# Substitutions in a minibinder against human Mucin-6

The starting design was a helical minibinder of 89 residues directed at a portion of human Mucin-6 (MUC6). All structures and outcomes described here were predicted by computation, and none was checked by experiment.

Target sequence: GHCSLEGGSFVTTFDARPYRFHGTCTYILLQSPQLPEDGALMAVYDKSGVSHSETSLVAVVYLSRQDKIVISQDEVVTNNGEAKWLPYKTRNITVFRQTSTHLQMATSFGLELVVQLRPIFQAYVTVGPQFRGQTRGLCGNFNGDTTDDFTTSMGIAEGTASLFVDSWRAGNCPAALERETDPCS

Starting design: DTLRKLARTLYWLAVVLMWEAERAFEAGNFEEAFRLAEEAGELIEYAIKLAEEAIKEGDTDPETEELLKEAEKLAKEVERFIAKVAEEL

The binder's first helix lay across the target's strands. Along it, Thr9 rested on target Val70, Val76 and Thr78, Trp12 on target Val44, Val58 and Ala59, and Val16 on target Thr26, Met42 and Leu63. Binder Trp19 met target Ile28, Met42, Ala170 and Gly171. Target Asp74 drew in binder Lys5 and Arg8, while target Lys68 lay against binder Leu13, Leu17 and Glu39.

Each candidate carried substitutions in the binder and was compared with the running best, initially the starting design.

## 1. Thr9Val and Trp19Phe

With Thr9Val and Trp19Phe, predicted binding was much stronger. Valine kept threonine's contacts with target Val70, Val76 and Thr78 but replaced a hydroxyl with a methyl, which plausibly suited this largely nonpolar patch. The smaller ring of binder Phe19 held on to target Ile28 and Ala170 and gave up Met42 and Gly171. Their separate effects were unknown, and both substitutions entered the running best.

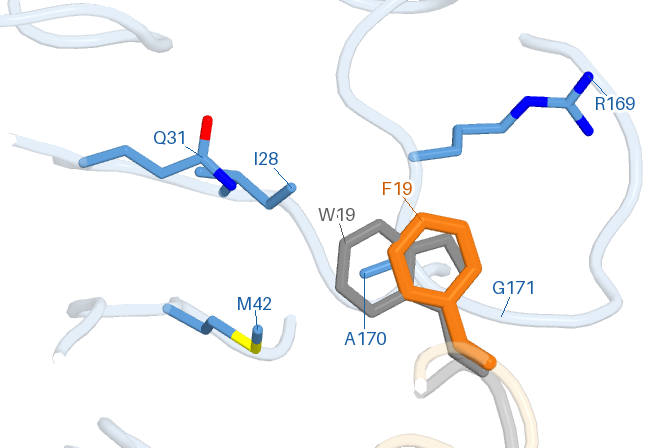
Trp19Phe near target Ile28, Met42 and Ala170, with the old side chain in gray, the new one in orange and target residues in blue. Only one of the repeated predictions is pictured each time, with dashes for its possible hydrogen bonds; some don't hold up in repeat predictions, and the text doesn't count them.

## 2. Leu13Ile and Phe19Trp

The candidate carrying Leu13Ile and Phe19Trp ranked far lower and was dropped. Tryptophan regained target Met42, but binder Ile13 kept only target Val70, losing Lys68. Binder Glu39 also left that lysine, and binder Val16 left target Thr26. Isoleucine branches close to the backbone and may have fitted poorly here, although it was not tested alone.

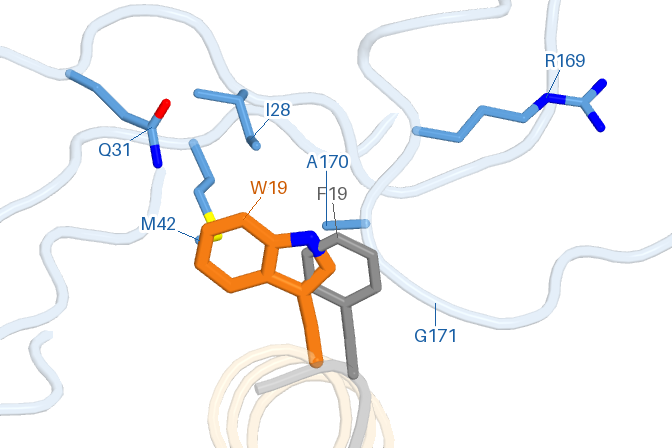
Phe19Trp beside target Ile28, Met42 and Ala170.

## 3. Lys5Arg and Arg23Gln

Lys5Arg with Arg23Gln was computed to be unfavorable, so the running best stood. Binder Arg5 lay against target Asp74 as lysine had, while Gln23 lost arginine's faint contact with target Ile28 and Gln31. Binder Arg8 gained a salt bridge to target Asp46, but binder Val16 again parted from target Thr26. Lost packing may have outweighed the new charge pair.

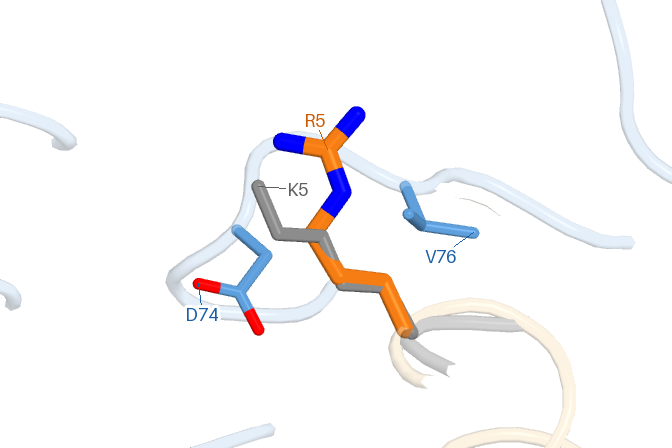
Lys5Arg beside target Asp74 and Val76.

## 4. Thr2Arg, Val15Ser and Phe19Trp

Combining Thr2Arg, Val15Ser and Phe19Trp greatly reduced predicted binding, and the candidate was set aside. Binder Arg2 formed a salt bridge with target Glu75, where threonine had lacked a partner. Binder Ser15 and Trp19 made hydrogen bonds to the backbones of target Asn172 and Arg169, respectively.

However, binder Val9 traded target Val76 and Thr78 for Val77, and binder Leu13 lost target Lys68. The new polar contacts may have drawn the helix out of its nonpolar seat.

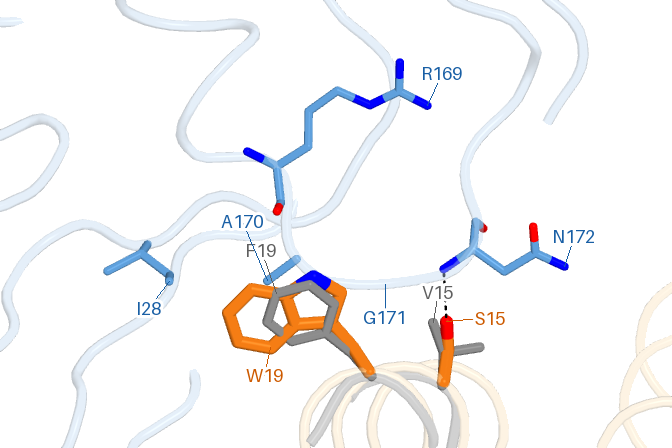
Phe19Trp and Val15Ser with target Ile28 and the loop from Arg169 to Asn172.

## 5. Thr2Leu and Phe19Trp

Thr2Leu with Phe19Trp ranked slightly higher and became the running best. Leucine brushed target Val76, which threonine had not steadily reached. Tryptophan added target Gly171 to the contacts with Ile28 and Ala170, and binder Leu17 gained target Leu63. A little extra packing could explain the gain. The result also suggested that tryptophan alone had not caused the large losses in candidates 2 and 4.

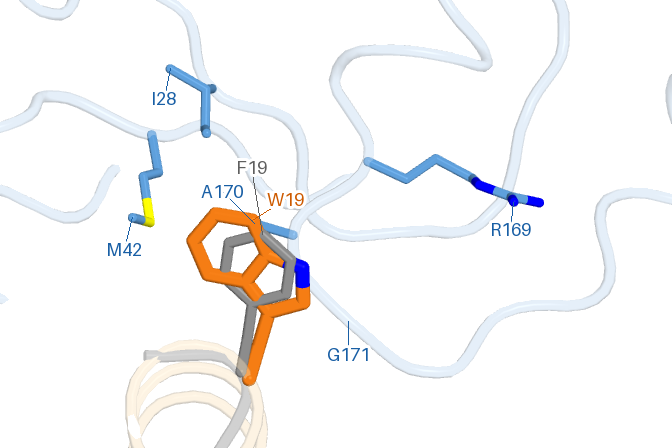
Phe19Trp with target Ile28, Ala170 and Gly171.

## 6. Leu6Ile, Glu20Leu and Glu63Gln

Together, Leu6Ile, Glu20Leu and Glu63Gln were expected to hurt, and none was kept. Binder position 6 moved from grazing target Val76 and Thr78 to resting on Ala83. Binder Leu20 only skimmed target Leu63, against which glutamate had packed, and binder position 63, in the third helix, had no steady partner either way. Binder Leu17 lost target Leu63 and binder Trp19 lost target Ile28, so looser packing along that stretch was a possible cause.

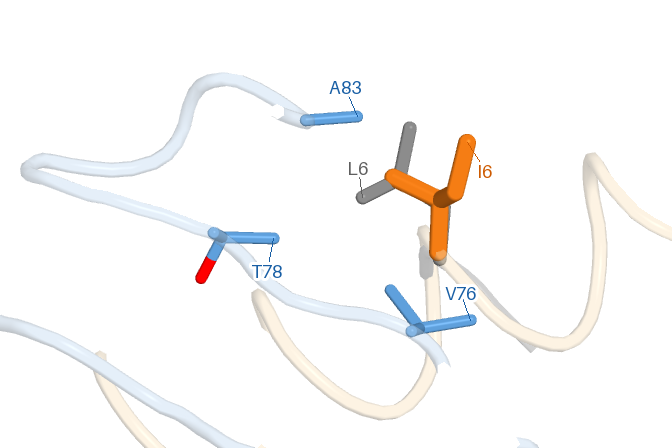
Leu6Ile among target Val76, Thr78 and Ala83.

## 7. Lys5Trp and Glu20Tyr

Predicted binding was far weaker with Lys5Trp and Glu20Tyr, and both were discarded. The original side chains had lain against target Asp74 and Leu63, respectively. This candidate could not be placed reliably on the target, so its contacts were unknown. Bulky rings may have been hard to accommodate at one or both sites.

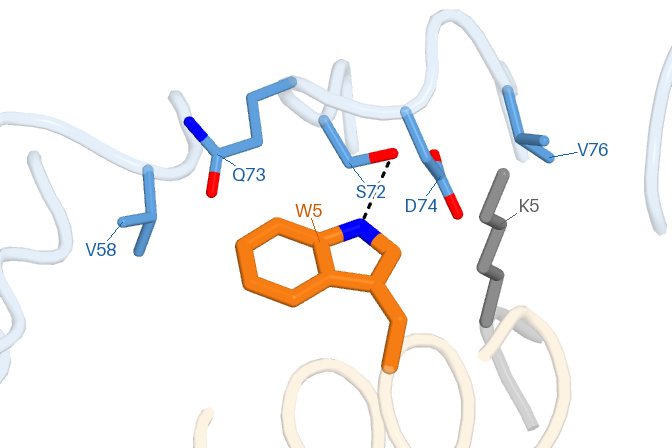
Lys5Trp with target Ser72, Asp74 and Val76.

## 8. Leu6Ile

On its own, Leu6Ile left predicted binding essentially unchanged and was not adopted. The side chain stayed at the margin, lightly touching target Val76 and Ala83 instead of Val76 and Thr78. Binder Leu13 gained target Val70, while binder Val16, Leu17 and Trp19 lost target Thr26, Leu63 and Ile28, respectively.

Those losses thus seemed tolerable, which weakened them as explanations for earlier declines. The penalty in candidate 6 probably involved its other substitutions, with Glu20Leu the likelier because it lay at the interface.

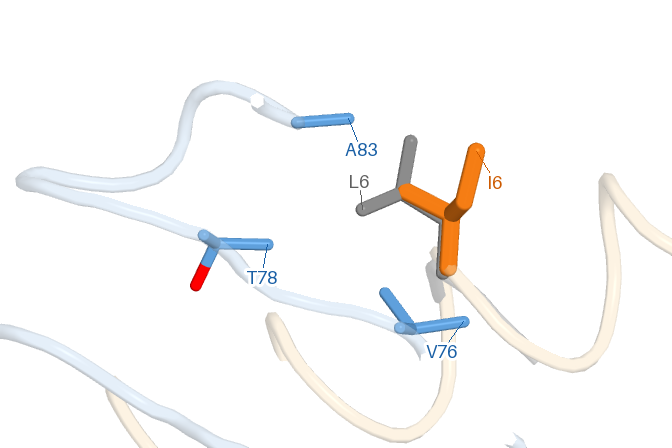
Leu6Ile beside target Val76, Thr78 and Ala83.

## 9. Leu2Thr and Tyr11Trp

The pairing of Leu2Thr and Tyr11Trp ranked slightly lower, leaving the running best in place. Threonine gave up leucine's light touch on target Val76, and neither aromatic residue at binder position 11 engaged the target steadily. This was consistent with a small benefit from binder Leu2, without isolating it.

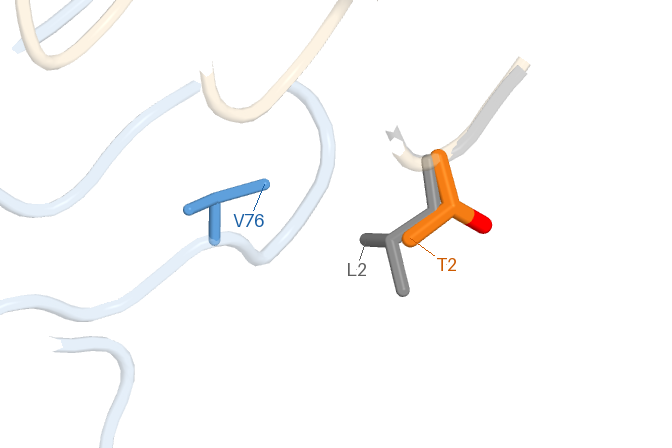
Leu2Thr near target Val76.

## 10. Val15Ser

Val15Ser alone slightly improved predicted binding and joined the running best. Valine had only grazed target Gly171 and Asn172, and serine made no lasting contact, so the contacts did not explain the gain. A small polar side chain may simply have suited this edge of the interface. The hydrogen bond seen in candidate 4 was absent.

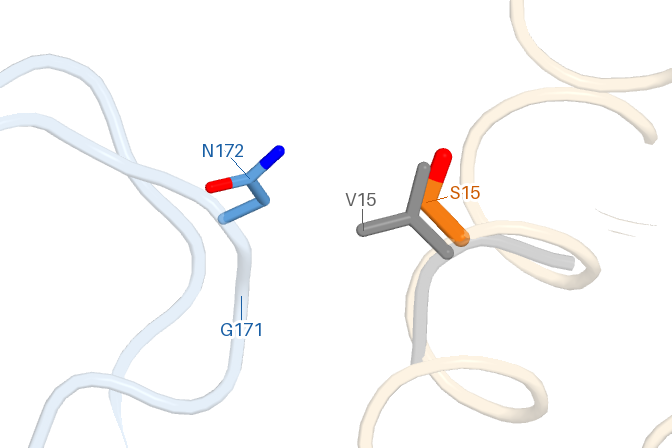
Val15Ser near target Gly171 and Asn172.

## 11. Leu2Thr, Ser15Val and Tyr46Arg

With Leu2Thr, Ser15Val and Tyr46Arg, the candidate ranked about level with the running best and did not replace it. In the binder's second helix, Tyr46 had skimmed target Gly81, whereas arginine hydrogen-bonded to that residue's backbone and formed a salt bridge with target Glu82. Binder Thr2 lost touch with target Val76, binder Val15 settled on target Gly171, and binder Glu39 lost its salt bridge to target Lys68. Arginine's gains may have offset the cost of reverting positions 2 and 15.

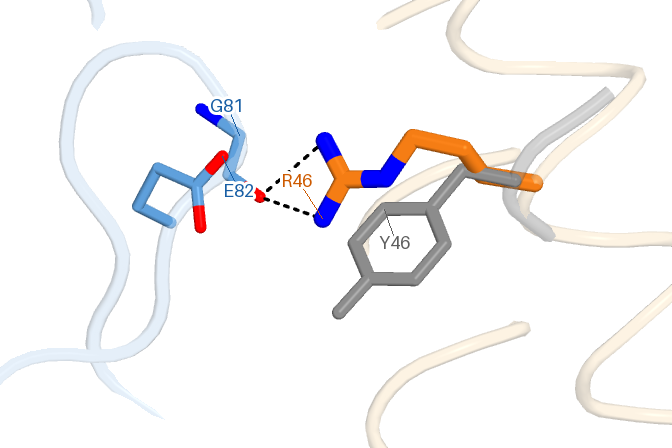
Tyr46Arg with target Gly81 and Glu82.

## 12. Leu2Thr, Ser15Val and Tyr46Phe

Leu2Thr, Ser15Val and Tyr46Phe gave weaker predicted binding and were not retained. Binder Thr2 again lacked a partner, and Val15 only brushed target Ala170 and Gly171. Phenylalanine lost tyrosine's slight contact with target Gly81, and the salt bridge between binder Glu32 and target Arg65 disappeared. Since this candidate differed from the previous one only at position 46, arginine appeared to suit that site better, perhaps because phenylalanine offered the target loop no polar group.

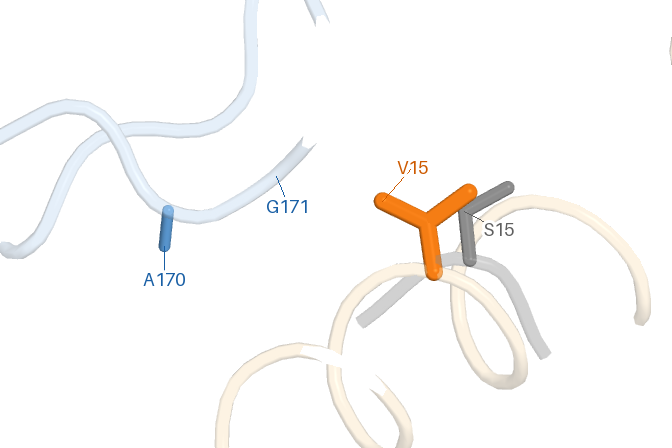
Ser15Val near target Ala170 and Gly171.

## 13. Leu2Thr, Ser15Val and Arg23Leu

The set of Leu2Thr, Ser15Val and Arg23Leu was computed to be slightly unfavorable and was left behind. Binder position 23 had no stable target contact before or after. Binder Thr2 lost target Val76, while binder Val15 grazed target Ala170 and binder Glu20 picked up target Leu63. Undoing the modest gains associated with positions 2 and 15 could have accounted for the dip.

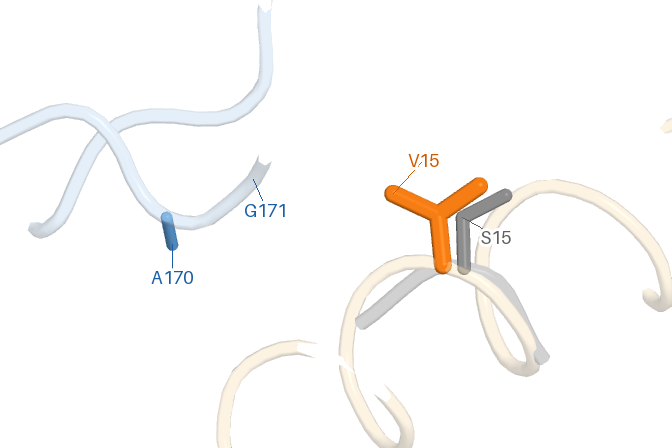
Ser15Val alongside target Ala170 and Gly171.

## 14. Arg8Lys and Ala83Glu

Predicted binding was about the same with Arg8Lys and Ala83Glu, so neither was carried forward. Binder Arg8 had no steady partner in the running best, whereas lysine formed a salt bridge with target Asp74. Binder position 83 stayed out of contact. Elsewhere, binder Glu77 gained a hydrogen bond to target Asn172, and target Arg65 lost both its salt bridge with binder Glu32 and its proximity to the like-charged binder Arg35. These changes may have roughly cancelled.

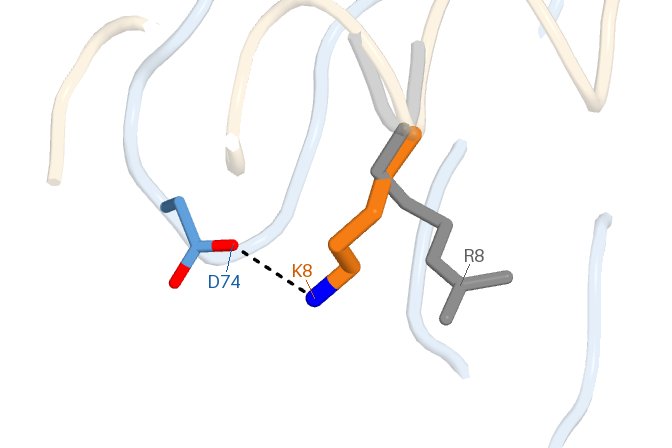
Arg8Lys beside target Asp74.

## The final design

Candidate 10 was the overall best, differing from the start by Thr2Leu, Thr9Val and Val15Ser. It ranked far higher than the starting design, and its interface was predicted with confidence.

Final sequence: DLLRKLARVLYWLASVLMWEAERAFEAGNFEEAFRLAEEAGELIEYAIKLAEEAIKEGDTDPETEELLKEAEKLAKEVERFIAKVAEEL

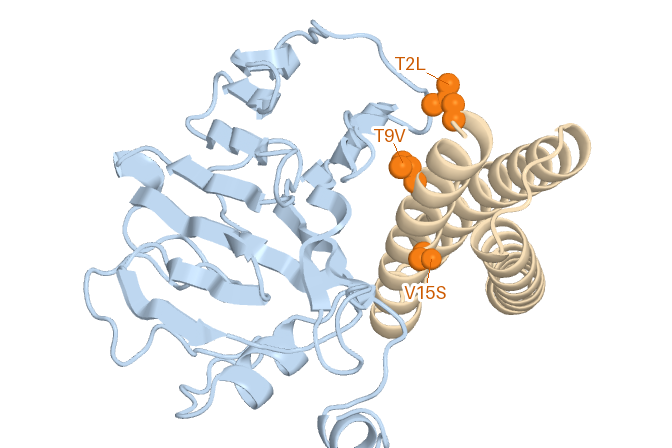
The final complex, with the target in pale blue, the binder in pale orange and side chains that differ from the start as orange spheres.

## What this target wants from a binder

The predictions favored a helix presenting a nonpolar face to the target's strands. Binder Val9 covered target Val70, Val76 and Thr78, and was the likeliest source of the large gain, though never tested alone. Binder Trp12 and Val16 supplied central packing but were never varied. Binder position 19 accepted either phenylalanine or tryptophan near target Ala170. Binder Leu13, Leu17 and the acidic Glu39 surrounded target Lys68.

At the binder's edges, the predictions leaned slightly toward serine at position 15 and, less certainly, leucine at position 2. They favored keeping binder Lys5 and Glu20, and disfavored combinations containing isoleucine at 13, phenylalanine at 46, or large aromatics at both 5 and 20. No candidate ranked higher when it added a salt bridge, so preserving the nonpolar seat of the first helix appeared to matter more than adding polar contacts around it.